The binder covers a patch of an Fe-S metabolism associated domain-containing protein from Gemmatimonadota, where a strand, a loop and helical segments meet. The patch has a largely hydrophobic floor, with acidic side chains and exposed backbone around its rim.

Target sequence, possibly one domain of the protein: MESAAVDSGIPPSIDRVLRLFRSMGREEKMQALVQYSKKLEPLPERFKDLDRGAFNVPECQTRVDIIPEMRDGKMYFHADLNVRESPTIAAVLAIIFAAVNGQPPSTTLAIPGDFVSTLMESIGLAAREPGLNAMITRLKRYAREAQMLTA

Starting design, a 70-residue minibinder: NYVFVILLEIKRNPGNPDKYVDEVRRKLSKEEKKKFIKILKKVIKRLEKEGKDKKLLEALKKVLKKLESS

A model of the two together, with the target as the first chain:
């Protein structure tokens, strides 16, 4: 059921999420966001001692740290934030991480510019989009750096 | 693992190489250290050919030298 997106340049995992959310009405999207916010894994213990200055997302109204990891050419992102304070951020990060973790950096780079607006359409959370877009910009920067440092 | 994390830290703040040597020794396994050293050598070689980013190059060389001096 996932074959139609290959020619668009959008990775199948990302295209699947976008198609799902486009098919949802407001209430379905809100329920999905609640469920995804519950799926965001806590920061792994191995990263809790890091100096977080290099990984903080300053554009967010609440404290959000995003820590990238490479394993065998595949990229994994981890987040540290207060989910109760920032459930929309947690949901969006969980959606993105589910789509890009375990993939090469090119998958992250292929996230389309309208990803956040597609997820947020008709929910009334436009004020959250600048911080969410800043998070995607940071993920893409990490992906470019992974390509450069491992080239 | 920490290999990519430490590389990003150095890239963003190259002015304290000893901090990163200590972090590598504390956080990386023996196998991860070997991988980190291999990557350092590749990046150093590329930066030397390009002639760019002197501060990063100096920091990477200092980290490499200290790690190889056991």
């Amino acid at each position: 059921m996932e074959s139609a997106a290959v020619d668009s340049g959008i990775p199948p995992s990302i295209d699947r999420v976008l198609r799902l959310f486009r098919s949802m009405g407001r209430e379905e999207k809100m329920q999905a966001l609640v469920q995804y916010s519950k799926k965001l894994e806590p920061l792994p213990e191995r990263f809790k001692d890091l100096d977080r200055g290099a990984f903080n997302v300053p554009e967010c109204q609440t404290r959000v740290d995003i820590i990238p990891e490479m394993r065998d050419g595949k990229m994994y992102f981890h987040a540290d934030l207060n989910v109760r304070e920032s459930p929309t951020i947690a949901a969006v990060l969980a959606i993105i991480f589910a789509a890009v973790n375990g993939q090469p950096p090119s998958t992250t780079l292929a996230i389309p510019g309208d990803f956040v607006s597609t997820l947020m359409e008709s929910i009334g959370l436009a004020a959250r989009e600048p911080g969410l877009n800043a998070m995607i910009t940071r993920l893409k920067r990490y992906a470019r750096e992974a390509q450069m440092l491992t080239a | 693992n920490y290999v990519f994390v430490i590389l990003l830290e150095i890239k963003r703040n190259p002015g304290n190489p000893d901090k990163y040597v200590d972090e590598v020794r504390r956080k990386l396994s023996k196998e991860e250290k070997k991988k980190f050293i291999k990557i350092l050598k590749k990046v150093i070689k590329r930066l030397e050919k390009e002639g760019k980013d002197k501060k990063l190059l100096e920091a990477l060389k200092k980290v490499l030298k200290k790690l190889e001096s056991s």

Every structure and every effect on binding described here is a computed estimate, and none is an experimental measurement.

The binder's first helix lies across the target's Phe55, Pro68 and Tyr142. Its second helix reaches toward the loop carrying the target's Asp49, Leu50 and Asp51, and its third meets the end of the target's last helix at Met148 and Leu149. All mutations are in the binder. Each variant is built on and compared with the incumbent, the best design so far, which at first is the starting design.

## Variant 1: F4Q/K19Y

The binder's Phe4, in helix 1, packs against the target's Pro68, Met70, Met75, Glu145, Ala146 and Leu149. Its Lys19, in helix 2, forms a salt bridge with the target's Asp51. Binding after F4Q/K19Y is predicted to be far weaker, and the starting design stays.

The variant has no reliable placement on the target, so its contacts cannot be read. A polar amide in a hydrophobic pocket and the removal of a charge pair could each be costly, and their effects are not separated.

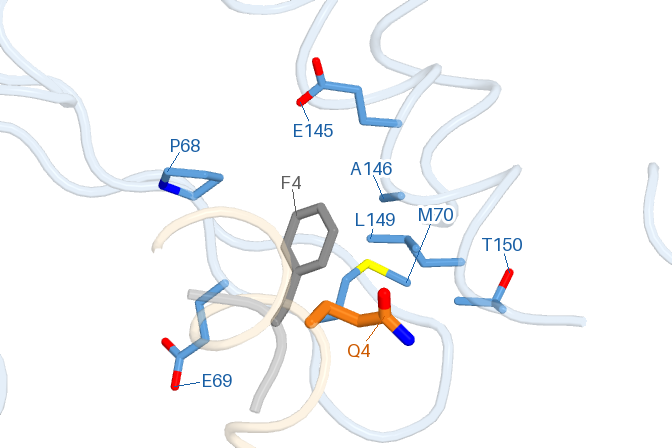
F4Q near the target's Pro68, Met70, Ala146 and Leu149, with the old side chain gray, the new one orange and target residues blue. Each close-up shows one of several predicted models, with close polar atoms joined by dashes; a bond that most other predictions lack is treated as absent in the text.

## Variant 2: E23Q

The binder's Glu23, in helix 2, only grazes the target's Leu50. Under E23Q, the modelled interface becomes neither stronger nor weaker, and the mutation is not kept.

Gln23 makes the same marginal contact. It retains the length of glutamate without the charge, which suggests that the charge matters little here.

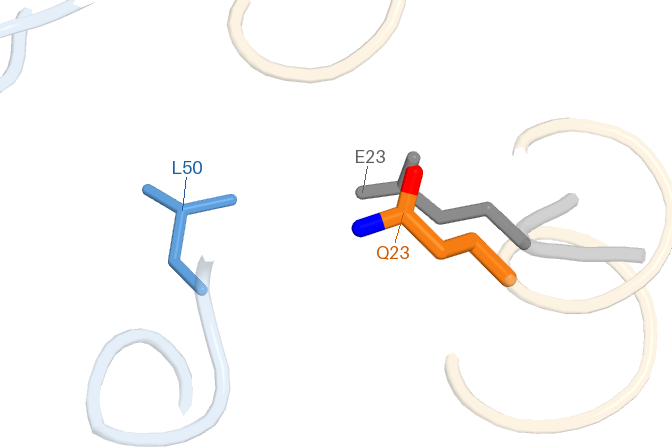
E23Q beside the target's Leu50.

## Variant 3: F4L

This mutation exchanges the binder's Phe4 ring, in the pocket around the target's Pro68, Met70 and Ala146, for a smaller aliphatic group. Benchmarked against the incumbent, the F4L variant ranks about equally for predicted binding and is set aside.

Leu4 touches the target's Pro68, Glu69 and Ala146 but gives up the rest of the pocket, including Met70 and Met75. The binder's Asn1 gains a hydrogen bond to the backbone of Met70. The pocket apparently does not require an aromatic ring, and the new bond may offset the lost packing.

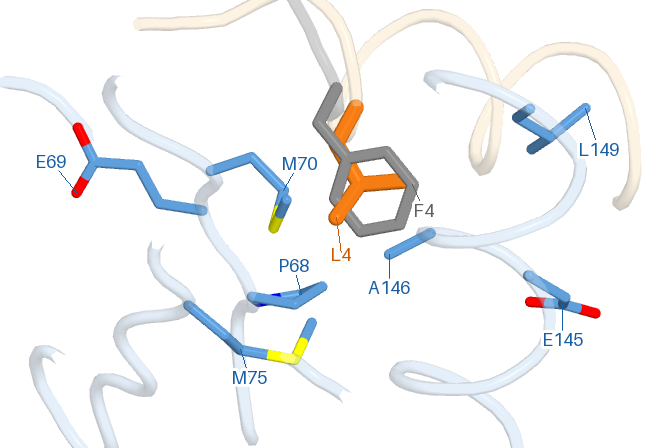
F4L among the target's Pro68, Glu69, Met70, Met75 and Ala146.

## Variant 4: F4Y/V5L

The binder's Phe4 sits in the pocket by the target's Pro68, while its neighbor Val5 rests on the target's Leu50 and Phe55. After F4Y/V5L, the binder is expected to lose affinity relative to the incumbent, which stays.

No dependable bound arrangement emerges. Both side chains grow, so crowding is plausible, as is the cost of burying a tyrosine hydroxyl without a partner. Neither mutation can be singled out.

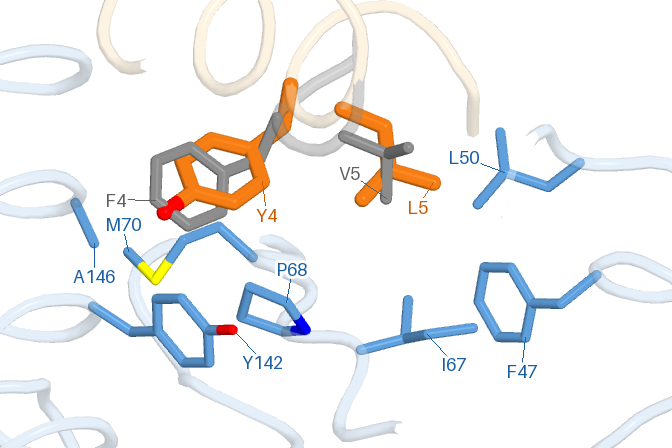
F4Y/V5L with the target's Phe47, Leu50, Pro68, Met70 and Tyr142.

## Variant 5: N1Y/K11R

The binder's Asn1, just ahead of helix 1, hydrogen bonds through its backbone to the target's Glu69. Its Lys11, further along that helix, packs on the target's Glu145 and forms a salt bridge with it. Binding after N1Y/K11R is computed to be weaker, and the pair is dropped.

The position of the binder is again too uncertain to assign contacts. Arginine preserves the positive charge, so the bulky terminal ring is the more obvious suspect, but this is only an inference.

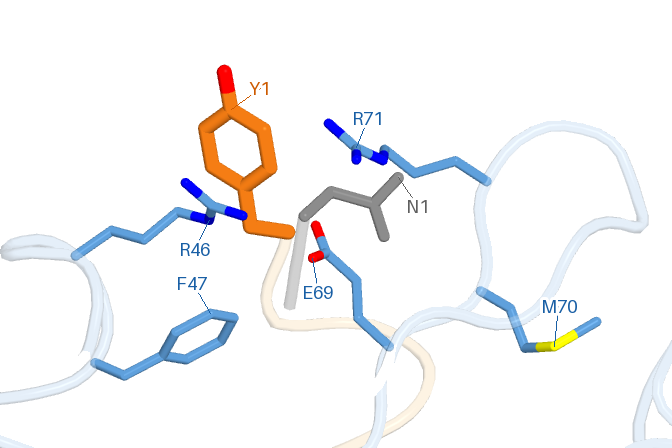
N1Y near the target's Arg46, Phe47, Glu69, Met70 and Arg71.

## Variant 6: N1G/V5P

The binder's Asn1 holds the target's Glu69 through its backbone, and its Val5 packs on the target's Leu50 and Phe55. Under N1G/V5P, the interface is predicted to become stronger, and this variant becomes the incumbent.

Gly1 keeps the bond to Glu69, while Pro5 lightly brushes the target's Phe47, Leu50, Phe55, Pro68 and Glu69. The binder's Glu9 gains a hydrogen bond to the backbone of the target's Asp51, and its Tyr2 loses contact with Leu50. Proline is often tolerated in the first turn of a helix, and together with a flexible glycine it may let this end seat better. The credit belongs to the pair.

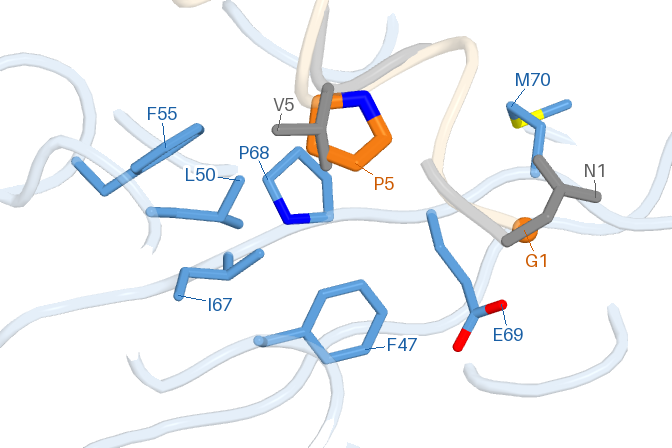
N1G/V5P with the target's Phe47, Leu50, Phe55, Pro68 and Glu69.

## Variant 7: G1W/I39M

The binder's Gly1 bonds to the target's Glu69, and its Ile39, in helix 3, just reaches the target's Leu149. Benchmarked against the incumbent, the G1W/I39M variant ranks lower for predicted binding and is discarded.

Trp1 packs on the target's Arg46, Glu69 and Arg71, but the backbone hydrogen bond is gone. So is a salt bridge between the binder's Lys27 and the target's Asp49. Met39 remains as peripheral as isoleucine, which points tentatively to position 1, where added surface may not repay the lost polar contacts.

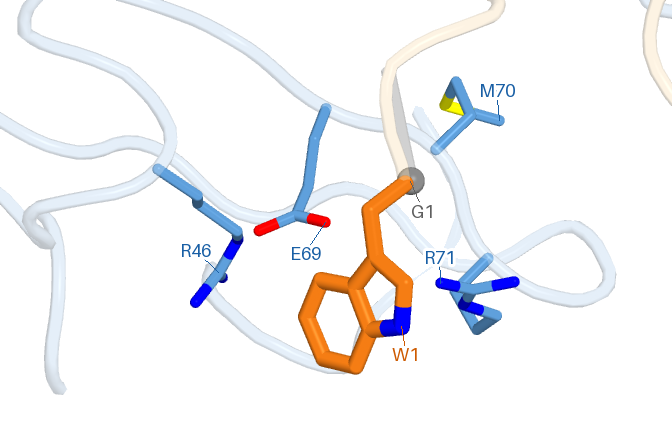
G1W beside the target's Arg46, Glu69, Met70 and Arg71.

## Variant 8: G1A

This mutation adds only a methyl group to the binder's Gly1, the backbone partner of the target's Glu69. After G1A, the binder shows a large predicted loss in affinity, and glycine stays.

Ala1 merely skims the target's Arg46, Phe47 and Glu69, without the hydrogen bond. The binder's Tyr2 regains the target's Leu50, but the bridge from its Lys27 to Asp49 disappears. With Pro5 in place, the terminus may need a backbone geometry that glycine adopts most easily. The contacts do not explain why alanine costs more than the tryptophan variant.

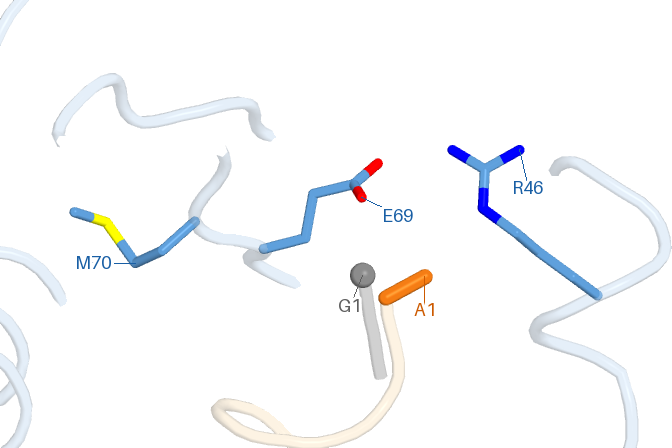
G1A beside the target's Arg46, Glu69 and Met70.

## Variant 9: L7I/K19R

The binder's Leu7, in helix 1, packs on the target's Leu149, and its Lys19 pairs with the target's Asp51. Binding after L7I/K19R is predicted to be about the same, so the incumbent is unchanged.

Ile7 still meets Leu149, and Arg19 keeps the salt bridge while adding some packing on Asp51. Both mutations preserve the chemical class of the side chain, which is probably enough at these positions.

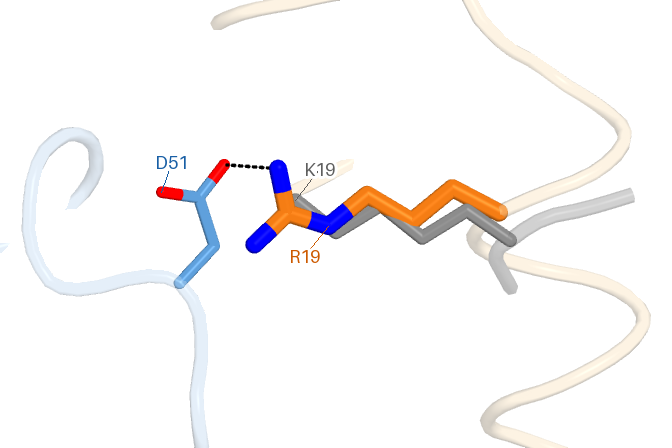
K19R beside the target's Asp51.

## Variant 10: Y2F/F4L

The binder's Tyr2, in helix 1, packs on the target's Arg46 and Phe47 and hydrogen bonds to the backbone of that arginine. Its Phe4 now touches the target's Pro68, Glu69, Met70, Met75, Glu145, Ala146 and Thr150. Under Y2F/F4L, the computed interface becomes stronger, and both mutations are carried forward.

Phe2 gives up the hydrogen bond but adds the target's Leu50 to its packing, while Leu4 confines itself to Pro68 and Ala146. The binder's Gly1 gains a backbone-to-backbone bond with the target's Met70, and its Lys27 now packs on Leu50. As in variant 3, leucine at position 4 comes with a bond to Met70, so a smaller side chain may let the terminus approach the strand. F4L alone was neutral in that earlier background, however, and the gain cannot be assigned to either mutation.

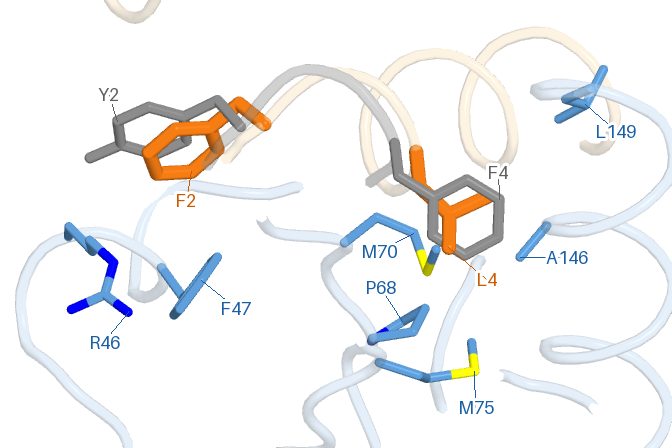
Y2F/F4L with the target's Arg46, Phe47, Pro68, Met70 and Ala146.

## Variant 11: E9V/V43Y

The binder's Glu9, in helix 1, packs on the target's Leu50, Asp51 and Phe55 and bonds to the Asp51 backbone. Its Val43, in helix 3, rests on the target's Leu149. Benchmarked against the incumbent, the E9V/V43Y variant ranks about equally for modelled binding and is not adopted.

Val9 retains packing on Asp51 and Phe55 but cannot make the hydrogen bond, and Tyr43 shifts to the target's Met148. The binder's Lys19 also loses its bridge to Asp51. These polar contacts may be dispensable, or removing a negative charge near the acidic loop may compensate for them.

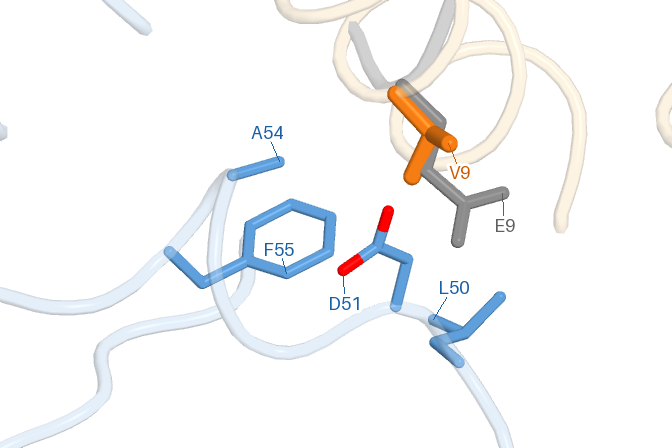
E9V near the target's Leu50, Asp51, Ala54 and Phe55.

## Variant 12: K11H/V43Y

The binder's Lys11 lies against the target's Glu145 in a salt bridge, and its Val43 contacts the target's Leu149. After K11H/V43Y, the expected affinity falls far below that of the incumbent, and the variant is rejected.

His11 makes no lasting contact with the target, Tyr43 packs on Leu149, and the binder's Lys19 again loses Asp51. Variant 11 shares both V43Y and that lost bridge without a net penalty, so K11H is the likelier cause, although it is not tested alone. Histidine is shorter than lysine and mostly uncharged, making it a poor partner for Glu145.

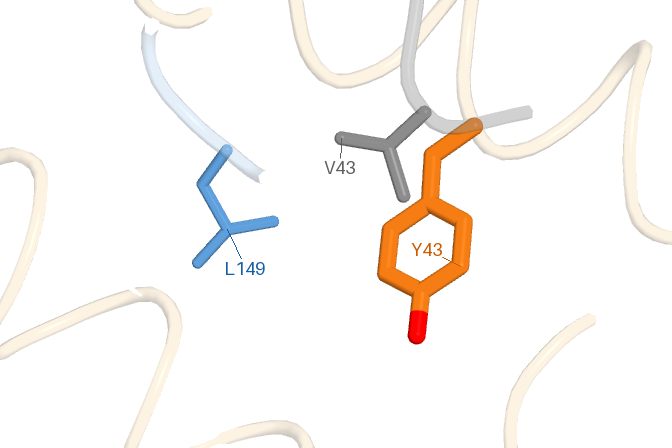
V43Y beside the target's Leu149.

## Variant 13: E23D

The binder's Glu23 sits at the fringe of the interface, lightly touching the target's Asp49 and Leu50. Binding after E23D is predicted to be weaker, and glutamate stays.

Asp23 has no persistent target contact, and the effects spread. The binder's Arg26 loses a salt bridge with Asp49, and its Gly1 loses the bond to the target's Met70. Its Glu9 leaves Leu50 and lies close to the like charge of the target's Asp51. Since glutamine was tolerated earlier, the shorter side chain or aspartate's poorer fit to a helix may be shifting the binder.

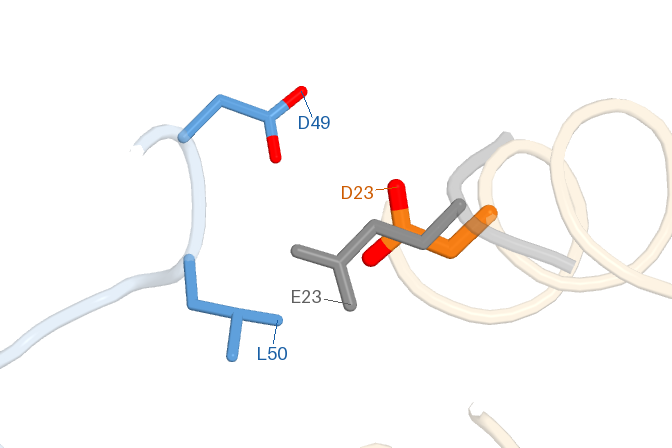
E23D near the target's Asp49 and Leu50.

## Variant 14: R12D

The binder's Arg12, in helix 1, packs on the target's Ala54 and hydrogen bonds to the backbone of the target's Gly53. Under R12D, the predicted interface becomes neither stronger nor weaker, and arginine is retained.

Asp12 still touches Ala54 without the hydrogen bond, and the binder's Leu4 picks up the target's Glu145. Tolerance of a charge reversal suggests an exposed position that contributes little.

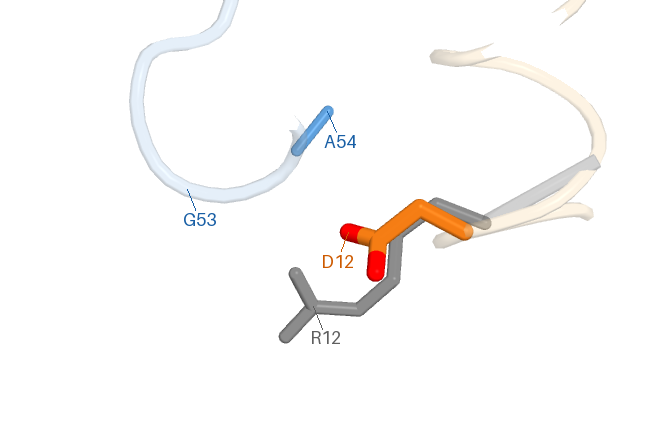
R12D beside the target's Gly53 and Ala54.

## Variant 15: L4F/E23I

The binder's Leu4 packs on the target's Pro68 and Ala146, and its Glu23 grazes the target's Asp49 and Leu50. Benchmarked against the incumbent, the L4F/E23I variant ranks lower for computed binding and is not kept.

Phe4 extends to the target's Glu69, Met70, Met75 and Glu145, while Ile23 has no stable contact. The binder's Pro5 gains Glu69, and its Lys27 trades packing on Leu50 for Asp49. Its Lys11 stops packing on Glu145, and its Glu9 leaves the target's Phe55 and nears the negative Asp51. A fuller pocket may displace the rest of helix 1, but the same unfavorable charge approach appears with E23D, so position 23 could equally be responsible.

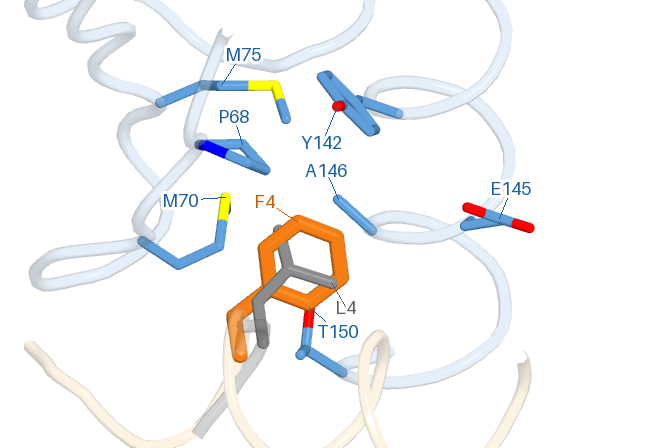
L4F among the target's Pro68, Met70, Met75, Glu145 and Ala146.

## Variant 16: R25K/K33I

Neither the binder's Arg25, in helix 2, nor its Lys33, in helix 3, has a sustained contact with the target. After R25K/K33I, the binder shows predicted parity in affinity with the incumbent, which remains in place.

The new side chains also stay clear of the target, presumably leaving the interface undisturbed.

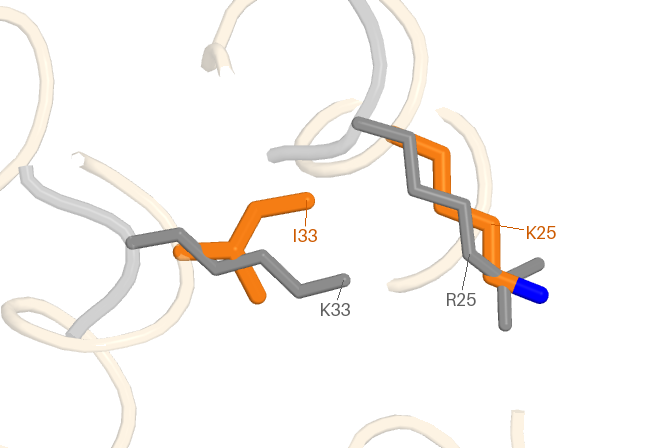
R25K/K33I, with no target residue close enough to be drawn.

## Variant 17: V43N

The binder's Val43 makes a purely nonpolar contact with the target's Leu149. Binding after V43N is predicted to be far stronger, and this variant becomes the incumbent.

Asn43 keeps the packing and adds a hydrogen bond to the Leu149 backbone. The binder's Leu4 gains the target's Thr150, while its Lys11 loses packing on the target's Glu145 but keeps the salt bridge. Carbonyls at the end of a helix lack their usual partners, and a short amide can supply one. This probably explains the gain, as neither valine nor tyrosine makes that bond.

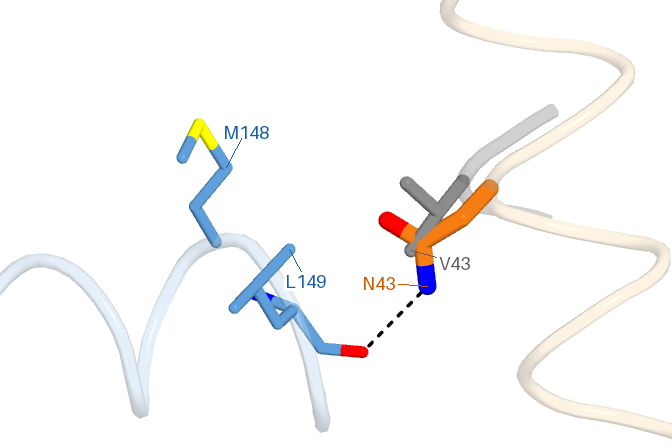
V43N beside the target's Met148 and Leu149.

## Variant 18: F2Y

The binder's Phe2 packs on the target's Arg46, Phe47 and Leu50. Under F2Y, the modelled interface stays about as strong, and phenylalanine is kept.

Tyr2 recovers the hydrogen bond to the backbone of the target's Arg46 and loses Leu50, apparently an even trade. This hints that removing the hydroxyl was not the main benefit in variant 10.

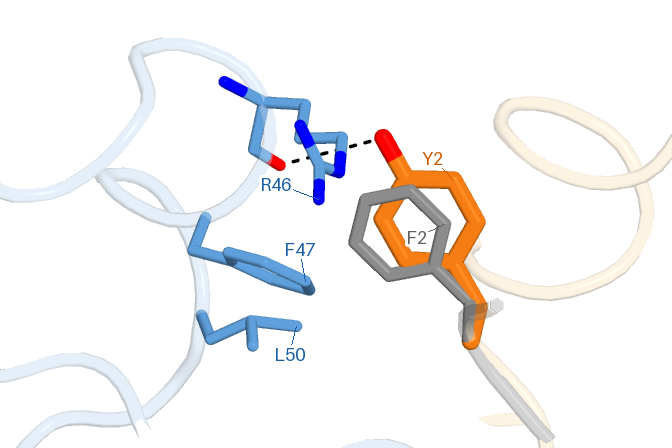
F2Y with the target's Arg46, Phe47 and Leu50.

## The final design

The best design overall is variant 17, which carries N1G/Y2F/F4L/V5P/V43N. Its predicted binding is far better than that of the starting design, and its interface is modelled with confidence.

Final sequence: GFVLPILLEIKRNPGNPDKYVDEVRRKLSKEEKKKFIKILKKNIKRLEKEGKDKKLLEALKKVLKKLESS

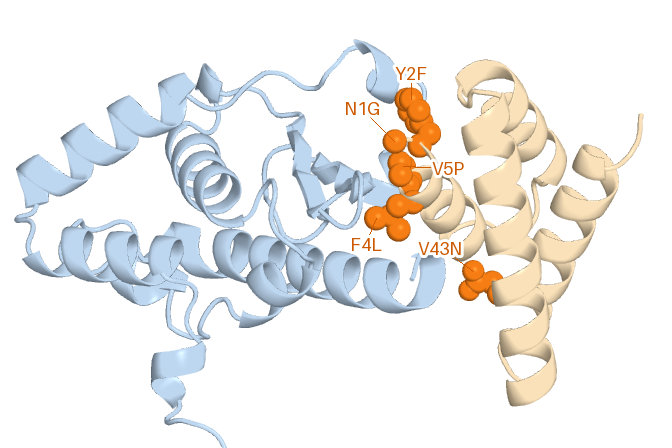
The whole final complex, with the target pale blue, the binder pale orange and the side chains that differ from the start as orange spheres.

## What this target wants from a binder

The predictions favor a hydrophobic first helix with a closely fitted tip. At binder position 1 they favor glycine, whose backbone bonds to the target's Glu69 and Met70, accompanied by proline at position 5 over the target's Phe55. Position 2 suits either phenylalanine or tyrosine against the target's Arg46 and Phe47. Position 4 suits a nonpolar side chain by the target's Pro68 and Ala146, with leucine in the best design, and position 7 takes leucine or isoleucine against Leu149. The binder's Leu8 covers the target's Phe55, Pro68, Tyr142 and Glu145, though its importance is untested.

Around this core, the predictions favor polar partners for the rim. The clearest is asparagine at binder position 43, bonding to the backbone of the target's Leu149. Lysine at position 11 pairs with the target's Glu145, lysine or arginine at position 19 with Asp51, and the binder's Arg26 and Lys27 with Asp49. Binder positions 12, 25 and 33 appear permissive.

The predictions argue against replacing the binder's Gly1 once Pro5 is present, and against shortening its Glu23 to aspartate. Less certainly, because the evidence comes from paired mutations, they disfavor glutamine or tyrosine at position 4 and histidine at position 11. Across these variants, well-placed hydrogen bonds involving the backbone accompany better predicted binding more often than added bulk does.